User: The target is SCAN domain-containing protein 3 from Nephilidae, possibly just one domain of it.

Target sequence: MDKFLLRKNSSSRTDDEEPSTSVTKNLKKIVKRKYDEDYIKYGFWRCGDETAPRPQCIICGDQLSNESMEPSKLKRHLYSSHPSCANKDKQYFKRCLE

Starting antibody Fv: VH: EVQLVESGGGLVQPGGSLRLSCAASGFTSSSPTMHWVRQAPGQGLEWVAYIRTSGGSTSYADSVKGRFTISADTSKNTAYLQMNSLRAEDTAVYYCARSGGLRGYPIPFYPFDYWGQGTLVTVSS VL: DIQMTQSPSSLSASVGDRVTITCRASQSVYSYLAWYQQKPGKAPKLLIYSASSLQSGVPSRFSGSRSGTDFTLTISSLQPEDFATYYCQQYSPMIPTLTFGQGTKVEIK

A model of the two together, with the target as the first chain:
């Protein structure tokens, strides 16, 4: 059951969501997400600090937060911001890196 | 202490050749993209070529394709521009420029955040 | 081939004026647009990346914006050190070349 990650949707972002039976006893540490090479299929590369990398959209150049380094958020950006590229495969985006 | 230093400029006759060098120091990011940009006297900036040091991919402006070759020696942190079949319109200050950030992962699609001071190439009879 | 068209070619302004420079791309570059400042005899200096993001160390009086293929650099209150030539540049990885605009010279009135 555990892993309190606090989440905010406010203008500032930093921190937290979840409670458990002893909600105040052990706050969960924020774990920074890692880049997965398979994320190229969503049109994303990585940049910034190696311990907390940020996804960068290959199509538009937007750099998202480390918290957005996960498939559902990367897909959301691709489909909402770049629907004409939603059907492109991994190799289409890999050409931009070579 | 971060620097890009160009060298190899000079006076050359039309049809001649020169090789420019760009030595980089003070960067800890290991896979930058290196660019050459030129500026003719009194004129604007013209991008000439790049090399992506992580895969060796190159690209050239149409005005120099077939005559110029960009290369890099990553062990020396140096990029080169071999310029052949020079013409009067190649007269310019040649800047090297770098994209890819100072440290951490390279920023693969970033503009030119570091520039050298330029080296003058004059192509004249 | 992509064209980057700056307007105006030059302008005269006084210290304290609000200055606006525009750049139009002949096709979409998304937000892959940079602005540079160049003073005579010096290398260019990056001001704005990603159309609107301020480079580290650049004063907050500089800002950039995008509307489609039209891009704007604004200096909210011109300072003596801002008299220079300004260039836009596209750097989209979807375009095989990089392209500068022709420049805009900002002169003392």
């Amino acid at each position: 059951m555990d892993k309190f990650l606090l989440r905010k949707n406010s203008s500032s972002r930093t921190d937290d969501e979840e409670p458990s039976t002893s909600v105040t006893k052990n706050l969960k540490k924020i774990v920074k997400r890692k880049y997965d090479e398979d994320y190229i299929k969503y049109g994303f590369w990585r940049c910034g600090d190696e311990t907390a990398p940020r996804p960068q959209c290959i199509i538009c150049g937007d750099q998202l937060s480390n918290e957005s380094m996960e498939p559902s958020k990367l897909k959301r950006h691709l489909y909402s911001s770049h629907p004409s590229c939603a059907n492109k495969d991994k190799q289409y985006f890999k050409r931009c890196l070579e | 202490e971060v620097q890009l230093v160009e060298s190899g400029g000079g006076l050359v006759q039309p049809g001649g050749s020169l090789r420019l060098s760009c030595a980089a120091s003070g960067f800890t990011s290991s896979s930058p993209t290196m660019h050459w940009v030129r500026q003719a006297p009194g004129q604007g900036l013209e991008w000439v070529a790049y090399i992506r040091t992580s895969g060796g991919s190159t690209s050239y402006a149409d005005s120099v394709k077939g005559r110029f070759t960009i290369s890099a020696d990553t062990s020396k942190n140096t990029a080169y521009l071999q310029m052949n079949s020079l013409r009067a319109e190649d007269t310019a200050v040649y800047y090297c420029a770098r994209s890819g950030g100072l440290r951490g992962y390279p920023i693969p699609f970033y503009p030119f955040d570091y520039w050298g001071q330029g080296t003058l190439v004059t192509v004249s009879s | 081939d992509i064209q980057m068209t700056q307007s105006p070619s030059s302008l005269s302004a006084s210290v304290g004026d609000r200055v606006t420079i525009t750049c139009r791309a002949s096709q979409s570059v998304y937000s892959y647009l940079a602005w540079y400042q160049q003073k005579p005899g010096k290398a260019p200096k990056l001001l704005i990346y990603s159309a609107s993001s301020l480079q580290s160390g650049v004063p907050s009086r500089f800002s950039g914006s995008r509307s489609g293929t039209d891009f704007t650099l604004t200096i909210s209150s011109l300072q003596p050190e801002d008299f220079a030539t300004y260039y836009c540049q596209q750097y989209s990885p979807m375009i095989p070349t990089l392209t500068f605009g022709q420049g805009t010279k900002v002169e003392i009135k």

Where is the site?

Model: It spans the target's strand and loop from Trp45 to Glu50, the stretch from Gln56 to Gln63, His82, and the end of the chain around Tyr92, Cys96, Leu97 and Glu98. Binder residues carry H: or L: for heavy or light chain, and target residues have no prefix. Numbering is sequential along each chain. All structures and changes in binding here are computed, not measured.

User: In CDR-L1, L:Tyr30 rests against Ile59, Cys60 and His82, while L:Tyr32 covers Ile58 through Gly61. H:Ile107 grazes Cys47, Gln56 and Gln63. What is the expected effect of H:Ile107Pro + L:Tyr30Met + L:Tyr32Lys?

Model: Binding is expected to diminish, so the start remains the working design. No reliable pose emerges. Removing two aromatic rings from the interface is a plausible cause, but no single mutation can be blamed.

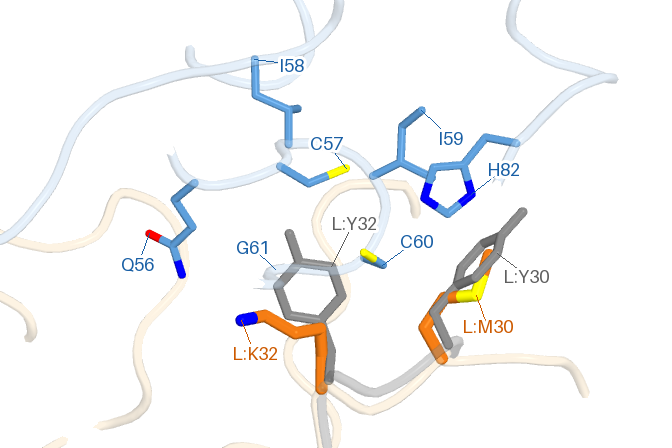
L:Tyr30Met and L:Tyr32Lys beside Gln56 through Gly61 and His82, with old side chains gray, new ones orange and target residues blue. Dashes in these pictures mark polar contacts in a single prediction; only those that persist from model to model count as bonds in the text.

User: L:Tyr32 also hydrogen-bonds to the backbone of Cys57, Ile58 and Gly61. Does binding survive L:Tyr32Phe intact?

Model: No, it is predicted to weaken, and tyrosine stays. The pose is too uncertain to describe. Phenylalanine lacks only the hydroxyl, which suggests that this position needs a hydrogen-bonding group along with its ring.

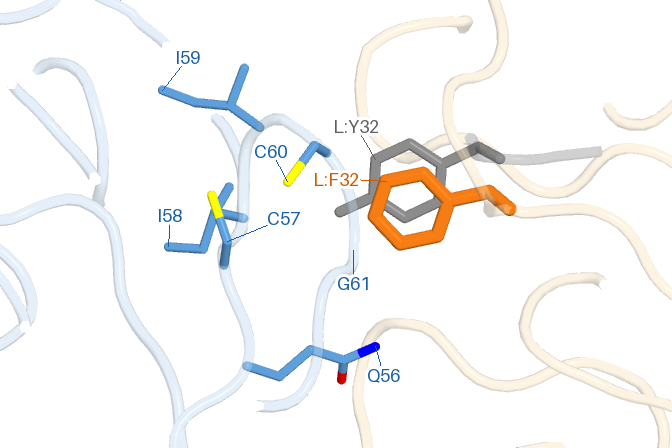
L:Tyr32Phe beside the target's Gln56 through Gly61.

User: Should I prioritize L:Tyr32Trp, against that same stretch of backbone?

Model: Yes, predicted binding rises, and this becomes the working design. The tryptophan lies against Ile58, Cys60 and Gly61 and hydrogen-bonds to the Ile59 backbone. Its indole probably suits the loop by combining a broad face with an NH donor. Elsewhere, H:Phe109 gains Trp45, while H:Tyr105 loses its Cys47 contact and its backbone bond with Gly48.

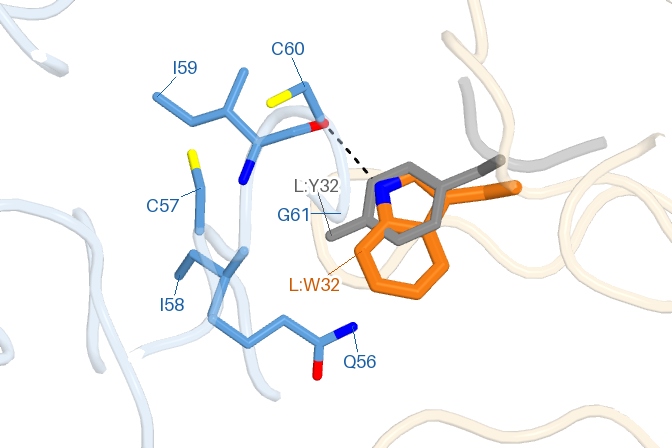
L:Tyr32Trp with Ile58, Ile59, Cys60 and Gly61.

User: H:Pro106 in CDR-H3 has no lasting contact with the target. What should I expect from H:Pro106Ile?

Model: Essentially no effect on predicted binding, so it is not kept. The pose shifts, and isoleucine meets Arg46, Cys47 and Glu50 and bonds backbone to backbone with Gly48. Neighbouring residues gain contacts too, but H:Pro108 leaves Trp45, so gains and losses may cancel.

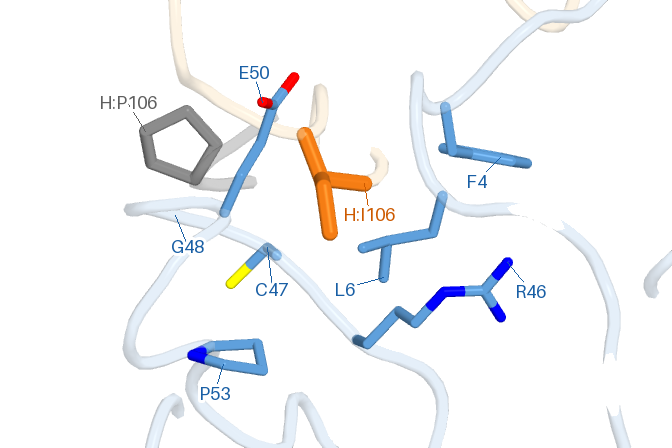
H:Pro106Ile near Arg46, Cys47, Gly48 and Glu50, with the old binder laid onto the new pose.

User: H:Gly104 only brushes Glu50. Does binding survive H:Gly104Met?

Model: Yes, it is predicted to stay intact, with no gain to carry forward. H:Tyr105 picks up a hydrogen bond to Arg46, but the methionine finds no stable partner, so its bulk seems to go unused.

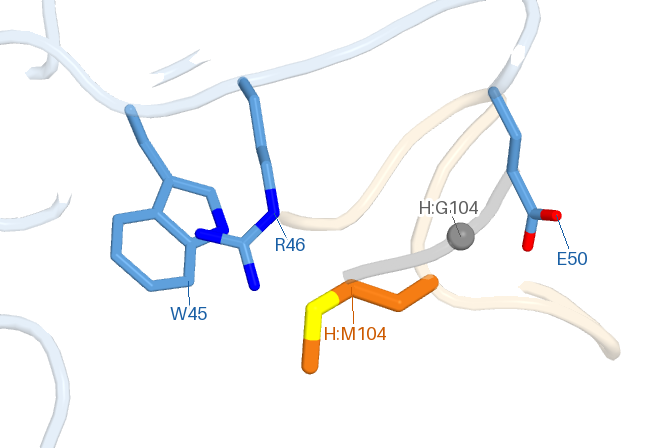
H:Gly104Met with Trp45, Arg46 and Glu50.

User: H:Pro108 sits against Trp45. Does H:Pro108Phe deserve priority?

Model: Not particularly; computed binding is about the same, and proline stays. Phenylalanine touches both Trp45 and Leu97, while L:Met94 loses contact with Ile59, perhaps an even trade.

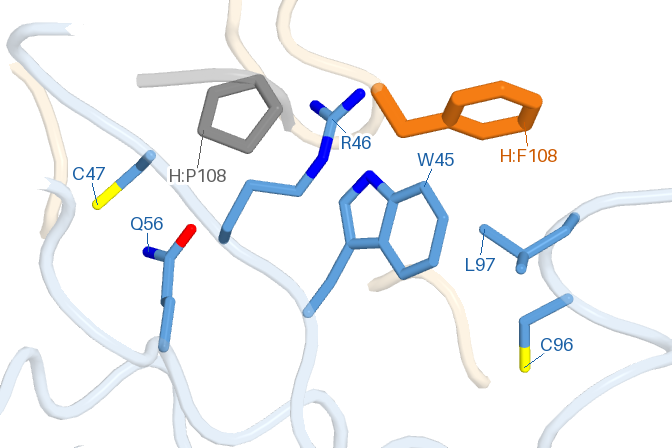
H:Pro108Phe among Trp45, Cys96 and Leu97.

User: H:Leu102 makes no persistent target contact. How is H:Leu102Gly expected to affect binding?

Model: It is expected to have no real effect, and the working design stands. Glycine makes no steady contact either, suggesting that the leucine contributes little to the interface.

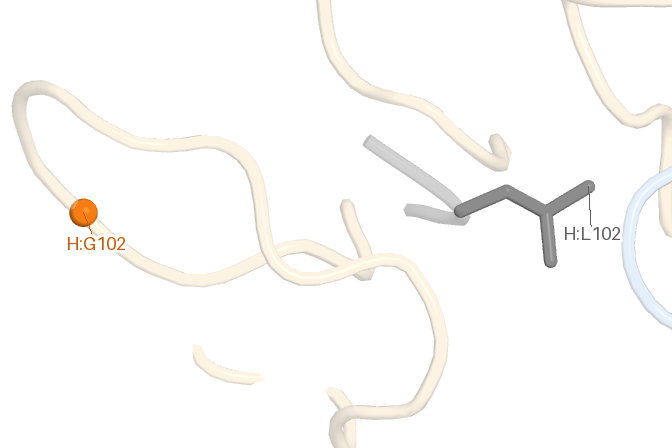
H:Leu102Gly, with the old binder overlaid on the new pose and no target residue near enough to draw.

User: Its neighbour H:Arg103 also lacks a regular partner on the target. Does binding withstand H:Arg103Gly?

Model: Yes, modelled binding holds level, and the mutation is not adopted. Glycine likewise stays off the target, so the charge appears dispensable. L:Tyr30 gains a hydrogen bond to His82 and L:Met94 reaches Phe93, without evident benefit.

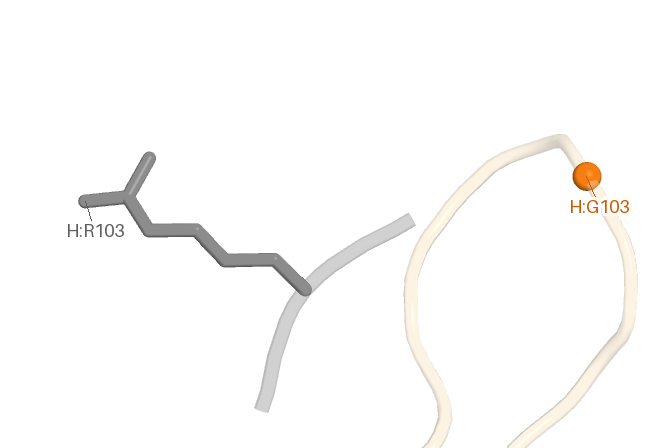
H:Arg103Gly, with the old binder overlaid on the new pose and no target residue within drawing range.

User: In CDR-L3, L:Pro93 leans on Ile58. Should I prioritize L:Pro93Tyr?

Model: No, predicted binding falls, so proline remains. Tyrosine contacts Ile58 and Cys96 and bonds to the Ile58 backbone, but the pose moves. Although the light chain gains other contacts, H:Pro108 loses Trp45 and L:Met94 loses Tyr92. Accommodating the larger ring may cost more than it returns.

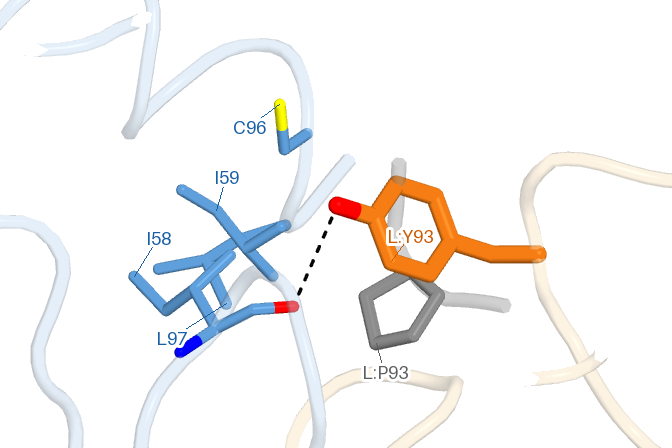
L:Pro93Tyr with Ile58, Ile59, Cys96 and Leu97.

User: L:Trp32 covers Ile58, Cys60 and Gly61 and bonds to the Ile59 backbone. What is the expected effect of L:Trp32Leu?

Model: Binding is expected to diminish, and tryptophan stays. Leucine retains Cys60 and Gly61 but gives up Ile58 and the hydrogen bond. CDR-H3 gains contacts at Cys47 and Gly48, while H:Phe109 loses Trp45. As with phenylalanine, the likely lesson is that this position favors a ring bearing a donor.

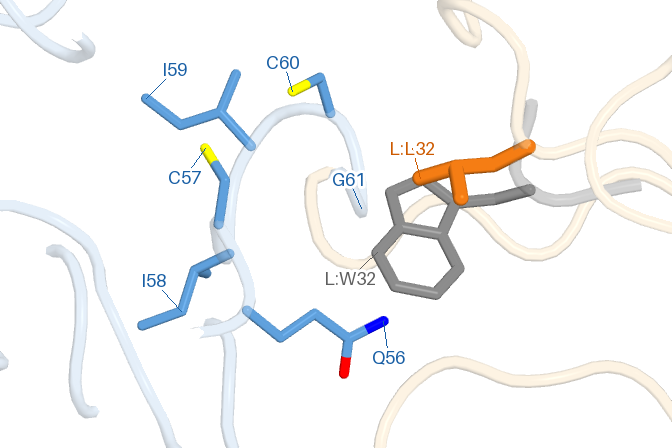
L:Trp32Leu beside Gln56 through Gly61.

User: In the working design, H:Ile107 has no consistent target contact. Does binding survive H:Ile107Asn intact?

Model: Yes, and it is predicted to improve, so the mutation joins L:Tyr32Trp in the working design. Asparagine only skims Cys47 and Gln56, which hardly explains the gain. H:Tyr105 recovers its backbone bond with Gly48 and L:Trp32 settles against Ile59, though H:Arg52 loses a bond to Glu98. A polar side chain may simply suit this loop position better.

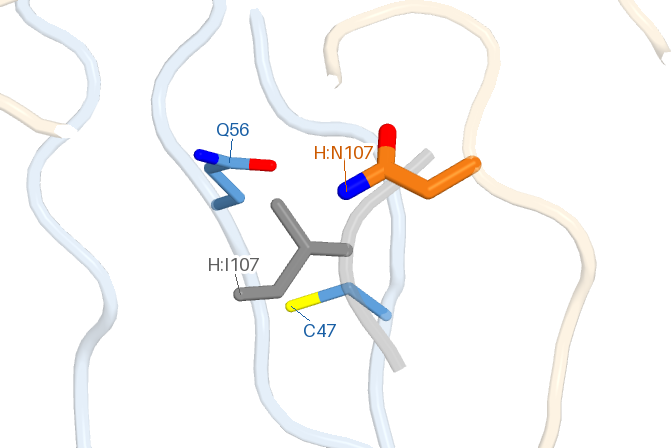
H:Ile107Asn near Cys47 and Gln56, with the old binder superimposed on the new pose.

User: L:Ser31 shares a backbone hydrogen bond with Cys60. Is L:Ser31Asn worth prioritizing?

Model: There is no particular reason to; predicted binding is unchanged, and serine stays. Asparagine touches Gly61 and bonds to Asp62, possibly offset by L:Trp32 losing its packing against Ile59.

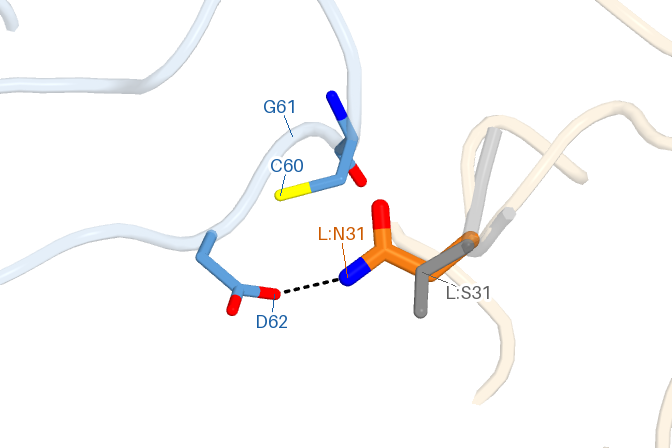
L:Ser31Asn with Cys60, Gly61 and Asp62.

User: H:Gly104 now lightly touches Gly48 and Glu50. What should H:Gly104Met do in this design?

Model: Here it is expected to reduce binding, so glycine is retained. Methionine merely grazes Glu50, and the contacts offer no clear explanation. Since it was neutral before H:Ile107Asn, the loop may now depend more on glycine's flexibility.

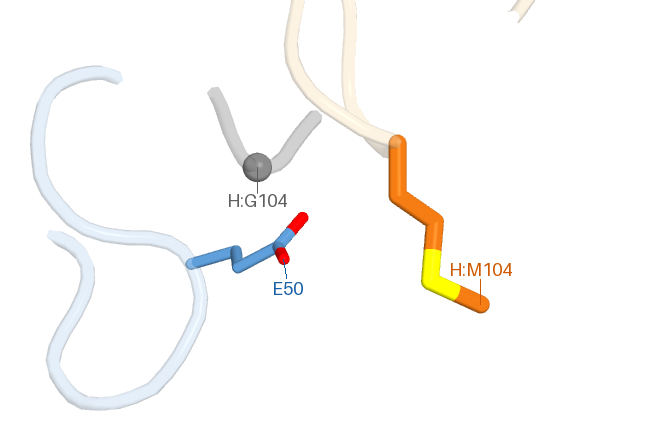
H:Gly104Met near Glu50, with the old binder laid onto the new pose.

User: In CDR-H2, H:Arg52 bonds to the Cys96 backbone and lies along Cys96, Leu97 and Glu98. Does binding hold up with H:Arg52Lys?

Model: Yes, it is computed to stay about level, and the working design keeps arginine. Lysine's packing narrows to Glu98, but the bond to Cys96 persists, so either long donor seems adequate.

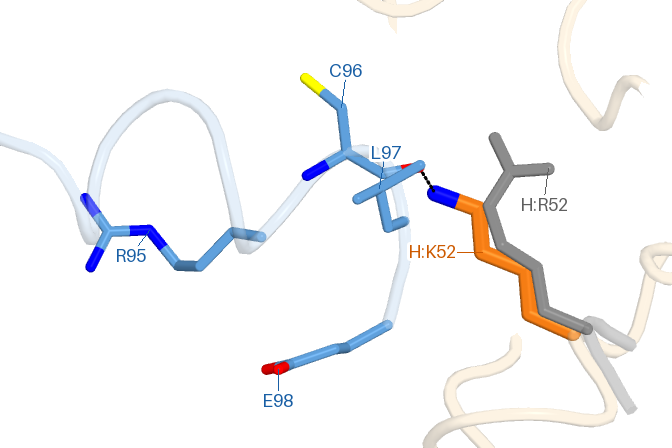
H:Arg52Lys beside Arg95 through Glu98.

User: H:Pro106 now brushes Arg46, H:Pro108 rests on Trp45, and L:Ser31 bonds to the Cys60 backbone. Should I prioritize H:Pro106Ile + H:Pro108Phe + L:Ser31Asn?

Model: Yes, predicted binding rises, and all three enter the working design. In a shifted pose, H:Ile106 contacts Arg46, Cys47 and Glu50 and takes over the Gly48 backbone bond from H:Tyr105, plausibly because it has the backbone NH that proline lacks. H:Phe108 bridges Trp45 and Leu97, and L:Asn31 keeps the Cys60 bond while adding one to Asp62. H:Gly104 and H:Arg52 gain bonds to the backbones of Glu50 and Glu98, respectively.

Each mutation was neutral alone, so none earns sole credit. They may reinforce one another, or the heavy-chain pair may depend on H:Asn107, which was absent when they were tried singly.

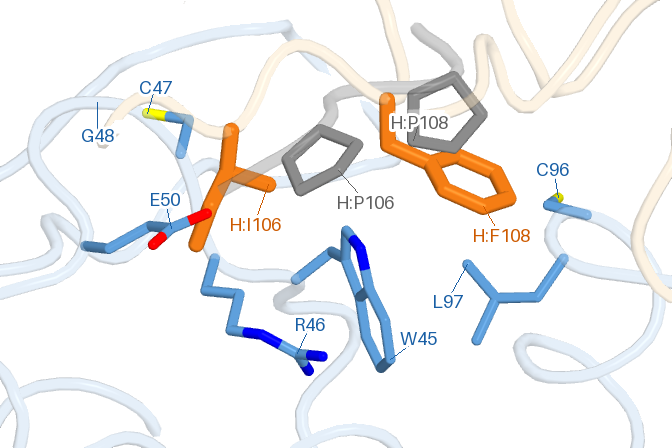
H:Pro106Ile and H:Pro108Phe near Trp45 through Gly48, Glu50 and Leu97, with the old binder overlaid on the new pose.

User: H:Phe109 nestles among Trp45, Ile58, Cys96 and Leu97. What is the expected effect of H:Phe109Leu?

Model: Binding is expected to drop sharply, so phenylalanine stays. Leucine loses those partners and only just reaches Gln56, while nearby H:Tyr105 and H:Ile106 lose Asp49 and Cys47, respectively. Hydrophobicity alone appears insufficient; the ring's size and flat shape probably let it span this patch.

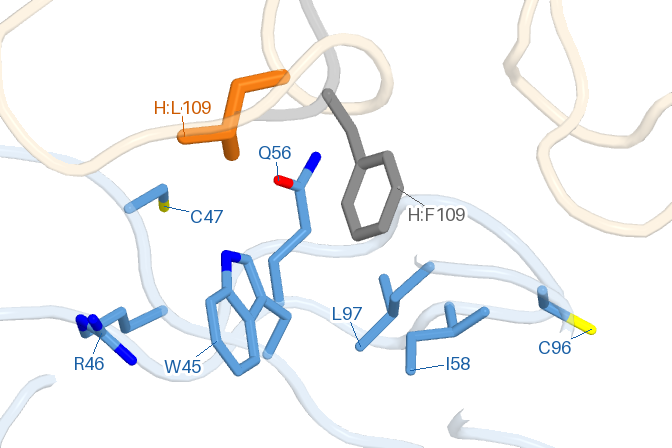
H:Phe109Leu among Trp45, Gln56, Ile58, Cys96 and Leu97.

User: Which design is best overall?

Model: The one carrying H:Pro106Ile + H:Ile107Asn + H:Pro108Phe + L:Ser31Asn + L:Tyr32Trp. It is predicted to bind far better than the start, with a confidently modelled interface.

Its sequence: VH: EVQLVESGGGLVQPGGSLRLSCAASGFTSSSPTMHWVRQAPGQGLEWVAYIRTSGGSTSYADSVKGRFTISADTSKNTAYLQMNSLRAEDTAVYYCARSGGLRGYINFFYPFDYWGQGTLVTVSS VL: DIQMTQSPSSLSASVGDRVTITCRASQSVYNWLAWYQQKPGKAPKLLIYSASSLQSGVPSRFSGSRSGTDFTLTISSLQPEDFATYYCQQYSPMIPTLTFGQGTKVEIK

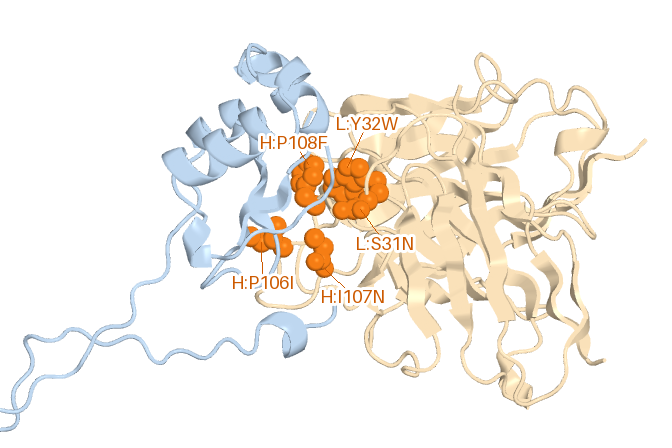
The whole final complex, with the target pale blue, the binder pale orange and side chains that differ from the start as orange spheres.

User: What does this target want from a binder?

Model: The predictions favor two aromatic anchors: H:Phe109 on the hydrophobic patch of Trp45, Ile58, Cys96 and Leu97, and L:Trp32, a broad ring with a donor, along Ile58 through Gly61. Around them, they favor polar H:Asn107 and, as a set, hydrophobic H:Ile106 by Cys47, aromatic H:Phe108 across Trp45 and Leu97, and L:Asn31 bonding to Asp62. H:Arg52 holds the Cys96 backbone, though lysine serves too, and the side chains of H:Leu102 and H:Arg103 each seem dispensable.

They argue against shrinking H:Phe109 to leucine, removing the ring or donor of L:Trp32, swapping L:Pro93 for bulky tyrosine, or replacing H:Gly104 with methionine once H:Asn107 is present.